Interviewer: A leucine juts from the start of a helix on our target, an acyl carrier protein from Maridesulfovibrio sp., with an acidic patch farther along.

The target sequence is MRPTKTEIIEQVKQVTAQVMGLNSLKLKEEFHYIADLGTDSLSMLQIKLELEDLYDIDIPDEHITKISSIGSTGDYLLERLSEES

The starting minibinder, 92 residues long, is SYLAVEAVIRAVRRRIRILRRIREEEEDEEDLKEAEEALRQLEELLKMLKELKASGSPNVREELEKIANILKPVMRVYRRIREKFRRKKAAQ

How do they meet?

Designer: That leucine is the target's L42. Binder helices 1 and 3 cover it and nearby Q46 and L49, while binder arginines reach acids such as E52, D56 and D58. All structures and binding effects here are computed estimates, with no experimental test behind them. Mutations are always in the binder, and the residues they contact belong to the target.

Interviewer: On helix 1, A4 grazes Q46 and R10 forms a salt bridge with E50. Would A4I/R10T hurt binding?

Designer: Yes, it's predicted to hurt. I4 rests against Q46, but T10 loses the bridge and only brushes D53. The lost charge may outweigh the added packing, though the two mutations aren't separated.

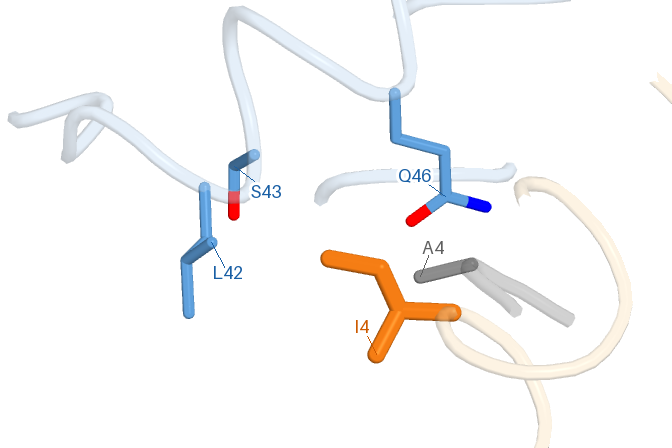
A4I beside the target's L42, S43 and Q46, with the old side chain gray, the new one orange and target residues blue. Only one of the repeated predictions is pictured each time, with dashes for its possible hydrogen bonds; the text goes by what most predictions agree on, which may be fewer bonds.

Interviewer: On helix 3, K72 skims D61, while R79 lies against D58 and P60 and pairs with E62. Is K72H/R79Y tolerated without loss of affinity?

Designer: Yes, and predicted affinity even improves, making this the best design so far. H72 lightly touches L45 and D61. Y79 gives up the E62 bridge but stays on D58 and P60, and the binder's R14 and Y78 gain polar contacts with D58. A flat ring may suit that proline-containing loop, though either mutation could be responsible.

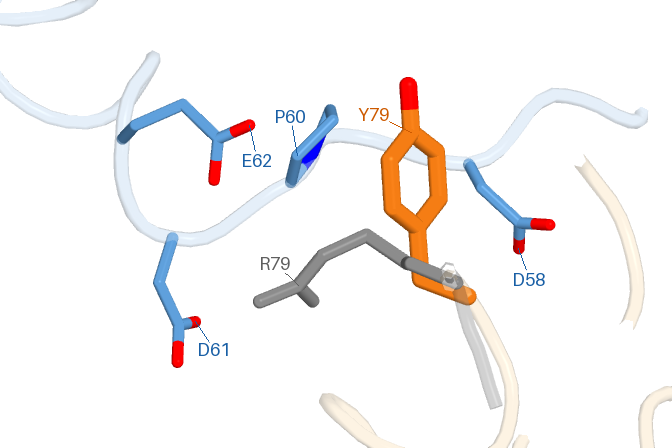
R79Y with the target's D58, P60, D61 and E62.

Interviewer: V8 sits against L49, H72 has those light contacts, and M75 has no steady partner. V8F/H72P/M75L: good idea or bad idea?

Designer: Good idea; predicted affinity rises sharply, and we carry all three forward. F8 spans L42, L45, Q46 and L49, L75 joins it on L49, and P72 just grazes L45. The binder's R14 gains a bridge to D53 as R10 loses its bridges. Burying the target's leucines more fully probably helps, but the credit belongs to the set.

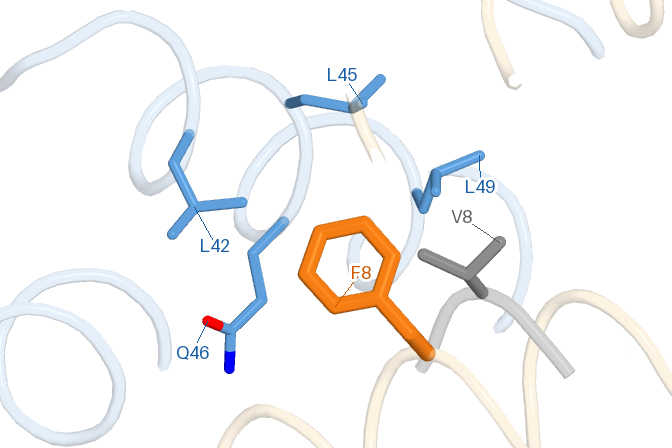
V8F with the target's L42, L45, Q46 and L49.

Interviewer: R61 on helix 3 now only brushes L42. I only have budget for mutants that improve binding. Does R61F qualify?

Designer: It doesn't; predicted binding is flat, so R61 stays. The ring does settle against L42, but extra hydrophobic contact at this edge seems to add little.

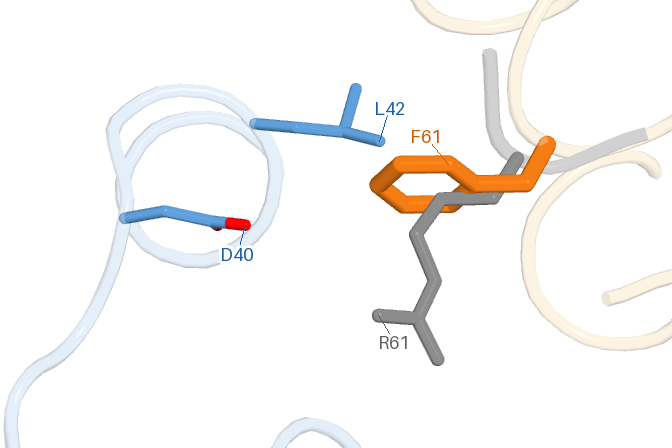
R61F with the target's D40 and L42.

Interviewer: F8 covers the leucine patch, L75 touches L49, and R14 bridges D53 and D56. Would F8L/R14W/L75I hurt?

Designer: Yes, it's predicted to hurt badly. No reliable bound arrangement emerges, so there are no new contacts to read. Removing a charge while reshaping two hydrophobic contacts may be too much at once.

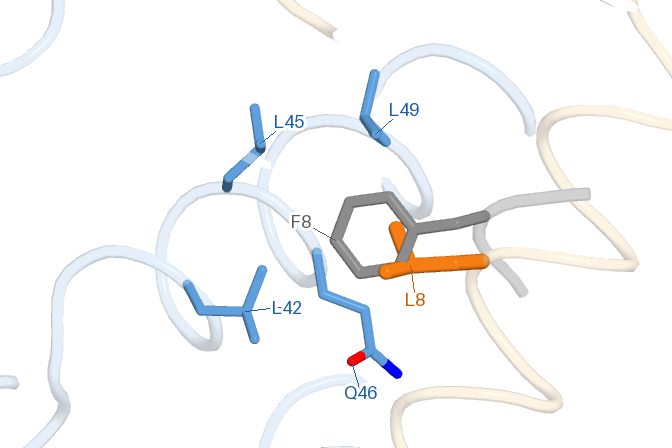
F8L with the target's L42, L45, Q46 and L49.

Interviewer: L64 rests on L42, with R61 at its fringe. Is R61E/L64V tolerated?

Designer: No, much of the predicted affinity is lost. E61 finds no lasting partner, V64 still reaches L42, and the binder's A7 and F8 slip off Q46. An added acid facing an acidic target is a plausible cause, as is the shorter valine, which also favors helices less.

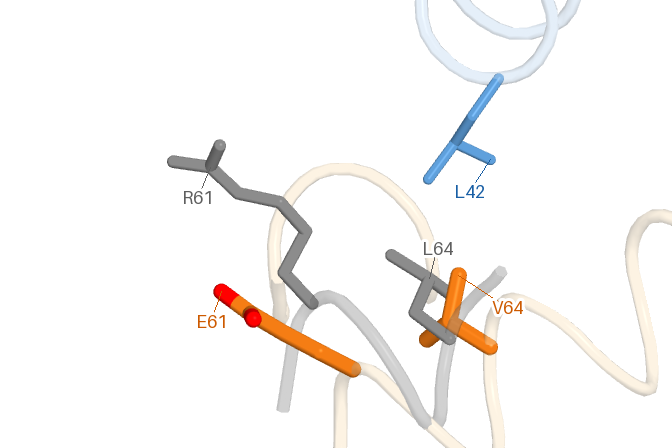
L64V and R61E with the target's L42.

Interviewer: R76 on helix 3 makes a salt bridge with the target's D61. Is R76A a good idea or a bad one?

Designer: Neither, really. Predicted binding holds steady, and we keep R76. Alanine hardly reaches D61, so that bridge looks dispensable, perhaps because water competes well for exposed charges.

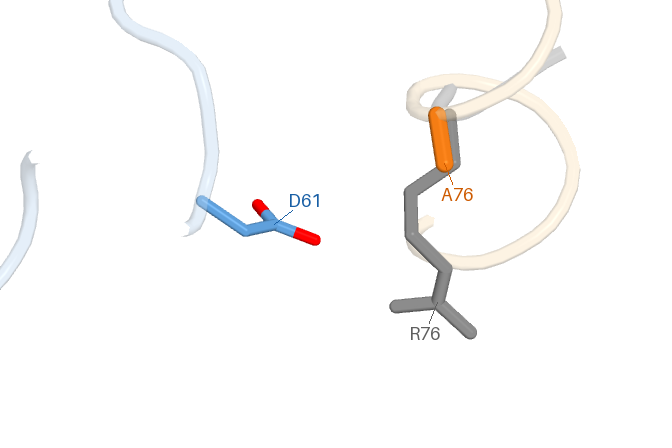
R76A with the target's D61.

Interviewer: On helix 3, E65 grazes L42, A68 grazes L42 and L45, and R86 has no stable contact. Does E65K/A68F/R86Q earn a place in my budget?

Designer: It doesn't; predicted binding falls steeply. K65 still skims L42 and Q86 stays free. F68 presses on S41, L42 and L45, and the binder's L71 reaches L45, but its L64 comes off L42. The ring may crowd a spot sized for alanine, though this mutant also makes two changes in charge.

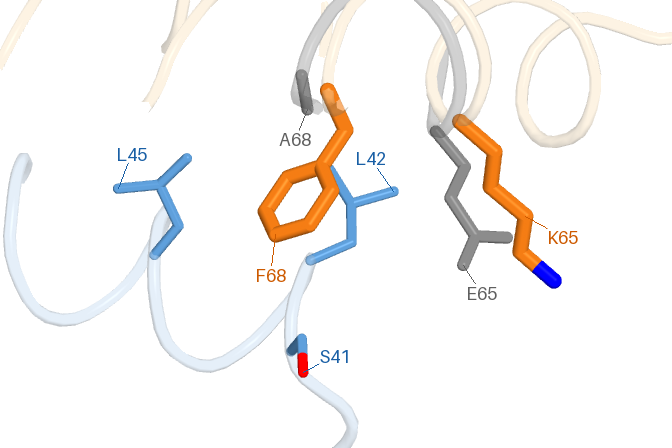
A68F and E65K with the target's S41, L42 and L45.

Interviewer: In the best design so far, Y79 hydrogen-bonds to K48 and E52 and lies against E52, D58 and P60. F8 covers the leucines, and R76 pairs with D61. Would F8V/R76K/Y79R weaken binding?

Designer: Yes, a large loss is predicted. V8 and K76 hold no steady contacts, and R79 merely brushes D61. Since position 76 tolerates alanine, the likelier cause is losing one or both aromatic rings.

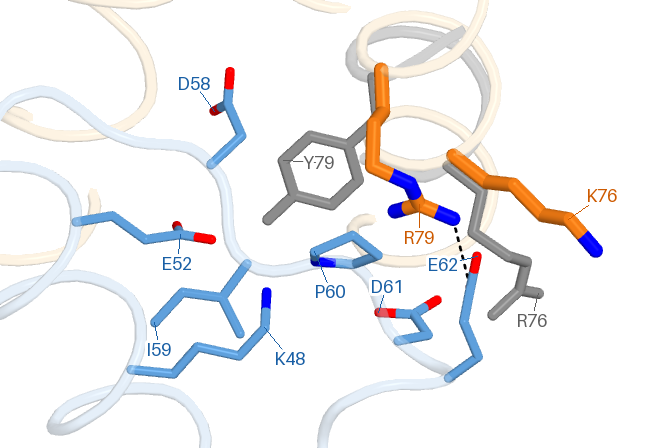
Y79R and R76K with the target's K48, E52, D58, P60 and neighboring residues.

Interviewer: R14 on helix 1 leans on D53 and bridges both D53 and D56. Can the binder take R14P without losing affinity?

Designer: No, predicted affinity drops heavily. P14 makes no lasting contact, and neighboring R15 loses its own bridge to D53. A new bridge from the binder's R10 to E50 doesn't compensate. Proline removes the charge and lacks the backbone hydrogen a helix needs, so both effects may contribute.

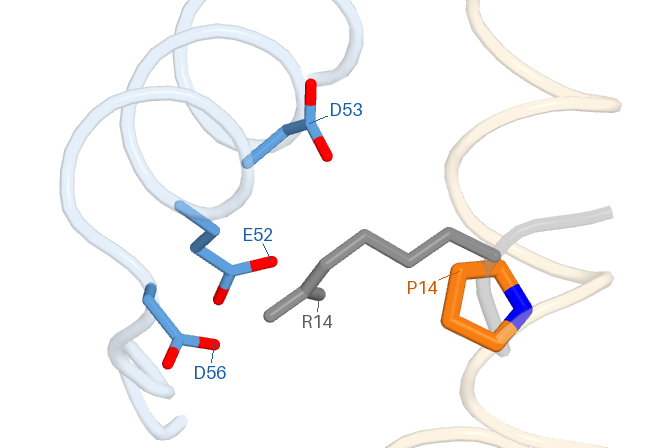
R14P with the target's E52, D53 and D56.

Interviewer: A7 sits against Q46, and R14 holds those two aspartates. What about A7V/R14Y, good idea or bad?

Designer: Bad idea; modeled binding drops a long way. V7 touches Q46 and E50, while Y14 offers a hydrogen bond to D56 in place of the salt bridges. Valine could share the blame, but proline, tryptophan and tyrosine at 14 all accompany large losses, suggesting that the aspartates want a positive partner.

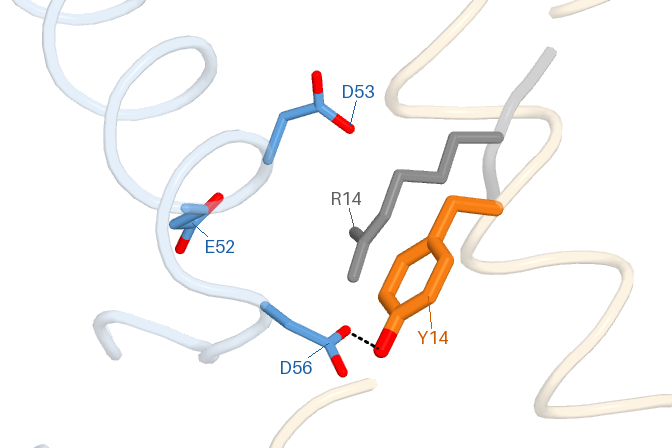
R14Y with the target's E52, D53 and D56.

Interviewer: R10 now only skims E50, while F8 lies across L42, L45, Q46 and L49. Does F8V/R10K qualify as an improvement?

Designer: It doesn't; predicted binding goes far down. Neither new side chain keeps a steady contact. Lysine preserves the charge at a marginal position, so I suspect valine is too short to fill the space among the leucines.

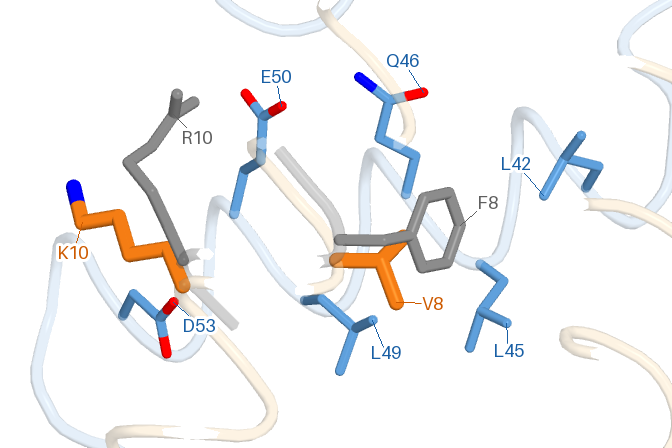
F8V and R10K with the target's L42, L45, Q46, L49, E50 and D53.

Interviewer: Take that same phenylalanine, with its reach across the leucines and Q46. Would F8I alone hurt?

Designer: No, likely no real effect in the predictions, though we keep F8. I8 packs only against Q46, so the contacts don't explain the tolerance. Isoleucine's extra carbon over valine may matter, but size can't be the whole story, since leucine appears in a much weaker mutant. The ring itself doesn't look essential.

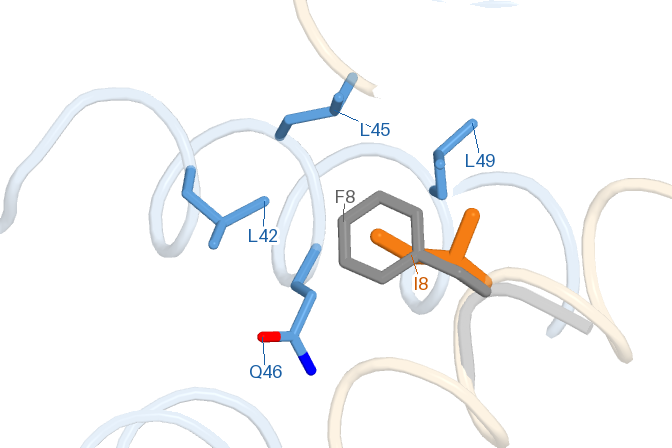
F8I with the target's L42, L45, Q46 and L49.

Interviewer: S1 is free at the binder's tip, A11 on helix 1 touches L49, and R82 on helix 3 bridges D56 and D58. Is S1D/A11L/R82V tolerated?

Designer: Yes, with predicted affinity about unchanged, so none is adopted. D1 stays free, L11 spreads over L49, E50 and D53, and V82 scarcely reaches D58. Added packing may offset the lost bridges, or neither may matter much.

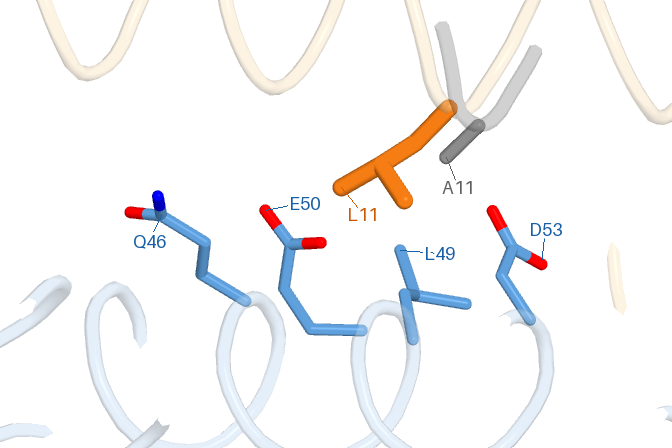
A11L with the target's Q46, L49, E50 and D53.

Interviewer: K47 on helix 2 and K66 on helix 3 have no regular partners, and E65 grazes L42. K47R/E65Q/K66P: good or bad for binding?

Designer: Neither. Computed binding stays level, and the best design so far stands. R47 and P66 remain out of contact, Q65 brushes S41 and L42, and the binder's R61 gains a hydrogen bond to S43. These positions are probably too peripheral to matter much.

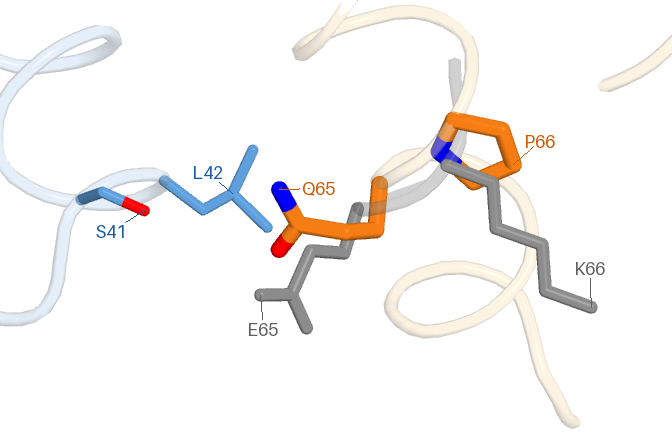
E65Q and K66P with the target's S41 and L42.

Interviewer: F8 and L75 share L49, and Y78 on helix 3 lightly touches D58. Is F8M/L75A/Y78A worth my budget?

Designer: No, predicted binding goes down. M8 only skims the three leucines, neither alanine holds a contact, and the binder's R14 lets go of D53. Thinner hydrophobic cover is a reasonable explanation, though I can't assign it to one mutation.

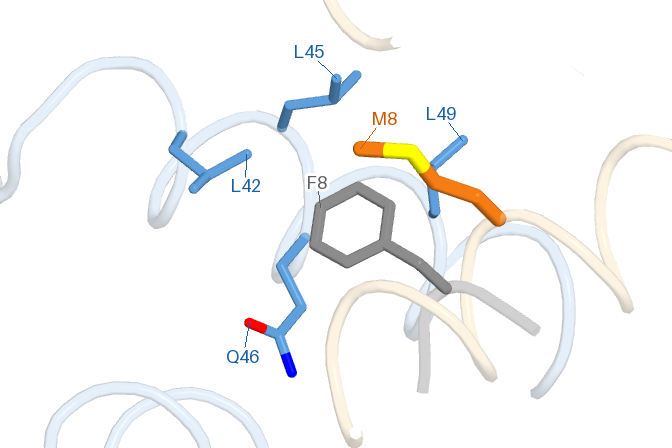
F8M with the target's L42, L45, Q46 and L49.

Interviewer: A4, near the start of helix 1, still just grazes Q46. Would A4M hurt how the binder sticks?

Designer: No, it's predicted to help, actually, and becomes the best design so far. M4 lies against both L42 and Q46, and as the only mutation it earns the credit. Its long, flexible side chain probably extends the hydrophobic cover to L42, which the earlier isoleucine doesn't pack against.

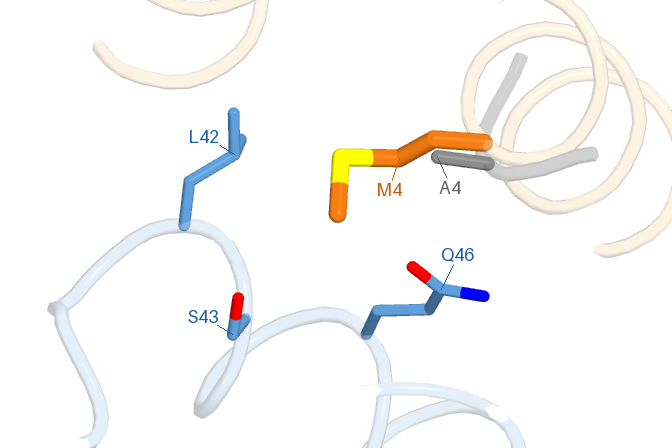
A4M with the target's L42, S43 and Q46.

Interviewer: With M4 on L42 and Q46, and A11 on L49, is M4Y/A11Y tolerated?

Designer: No, some predicted affinity is lost. Y4 keeps Q46 and hydrogen-bonds to the backbone of V19, but leaves L42. Y11 contacts L49 and hydrogen-bonds to E52, while the binder's L75 loses L49. The bulky rings seem to gain polar contacts at the expense of leucine packing.

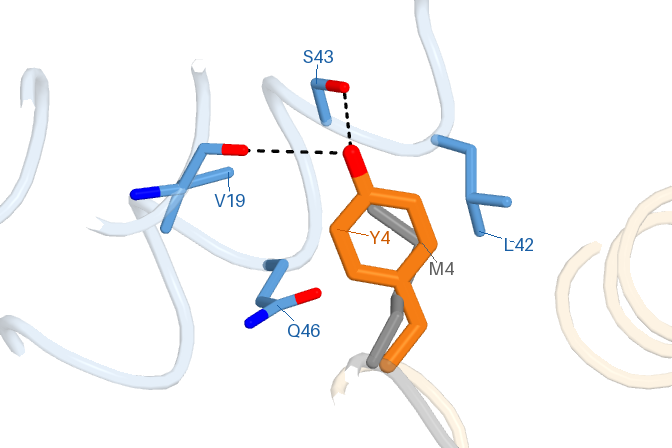
M4Y with the target's V19, L42, S43 and Q46.

Interviewer: R14 bridges D53 and D56, and R82 bridges D58. Y79 hydrogen-bonds to K48 and E52 and lies along D58, I59 and P60. R14E/Y79H/R82M: good idea or bad?

Designer: Bad idea; predicted binding falls drastically, with no trustworthy model of the complex. Removing two positive charges and putting an acid opposite aspartates probably creates repulsion, and histidine may not replace the tyrosine's reach.

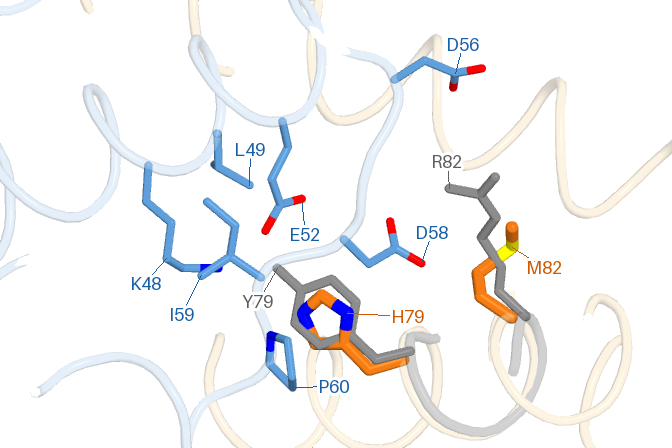
Y79H and R82M laid onto the earlier design's pose, with the target's K48, E52, D56, D58, I59 and P60.

Interviewer: Which design comes out best overall?

Designer: The one carrying A4M/V8F/K72P/M75L/R79Y. It has a confidently modeled interface and is predicted to bind far better than the start.

Its sequence is SYLMVEAFIRAVRRRIRILRRIREEEEDEEDLKEAEEALRQLEELLKMLKELKASGSPNVREELEKIANILPPVLRVYYRIREKFRRKKAAQ

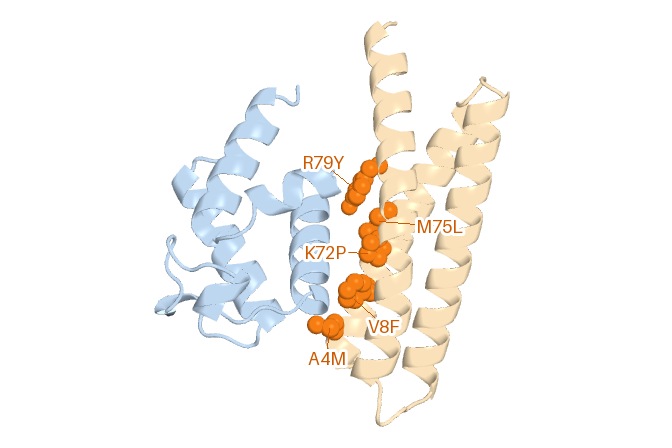
The whole final complex, with the target pale blue, the binder pale orange and side chains that differ from the start as orange spheres.

Interviewer: So what does this target want from a binder?

Designer: The predictions favor hydrophobic cover over its L42, L45 and L49, with positive charge facing the acids beside them. On the binder, that means methionine at 4, phenylalanine or isoleucine at 8, and leucines at 64 and 75. Arginine at 14 is the best-supported charge, pairing with the target's D53 and D56, while R15 reaches E52 and D53 but is never varied. Tyrosine at 79 suits the target's K48, E52 and the loop around P60. The binder's bridges from 76 and 82 look more negotiable.

The predictions argue against replacing R14. With less certainty, since those mutations come in groups, they also disfavor valine at 8, acids at 14 or 61, and bulky rings at 4, 11 or 68. Extra contacts alone don't ensure better predicted binding, especially when they displace existing packing on the target's leucines.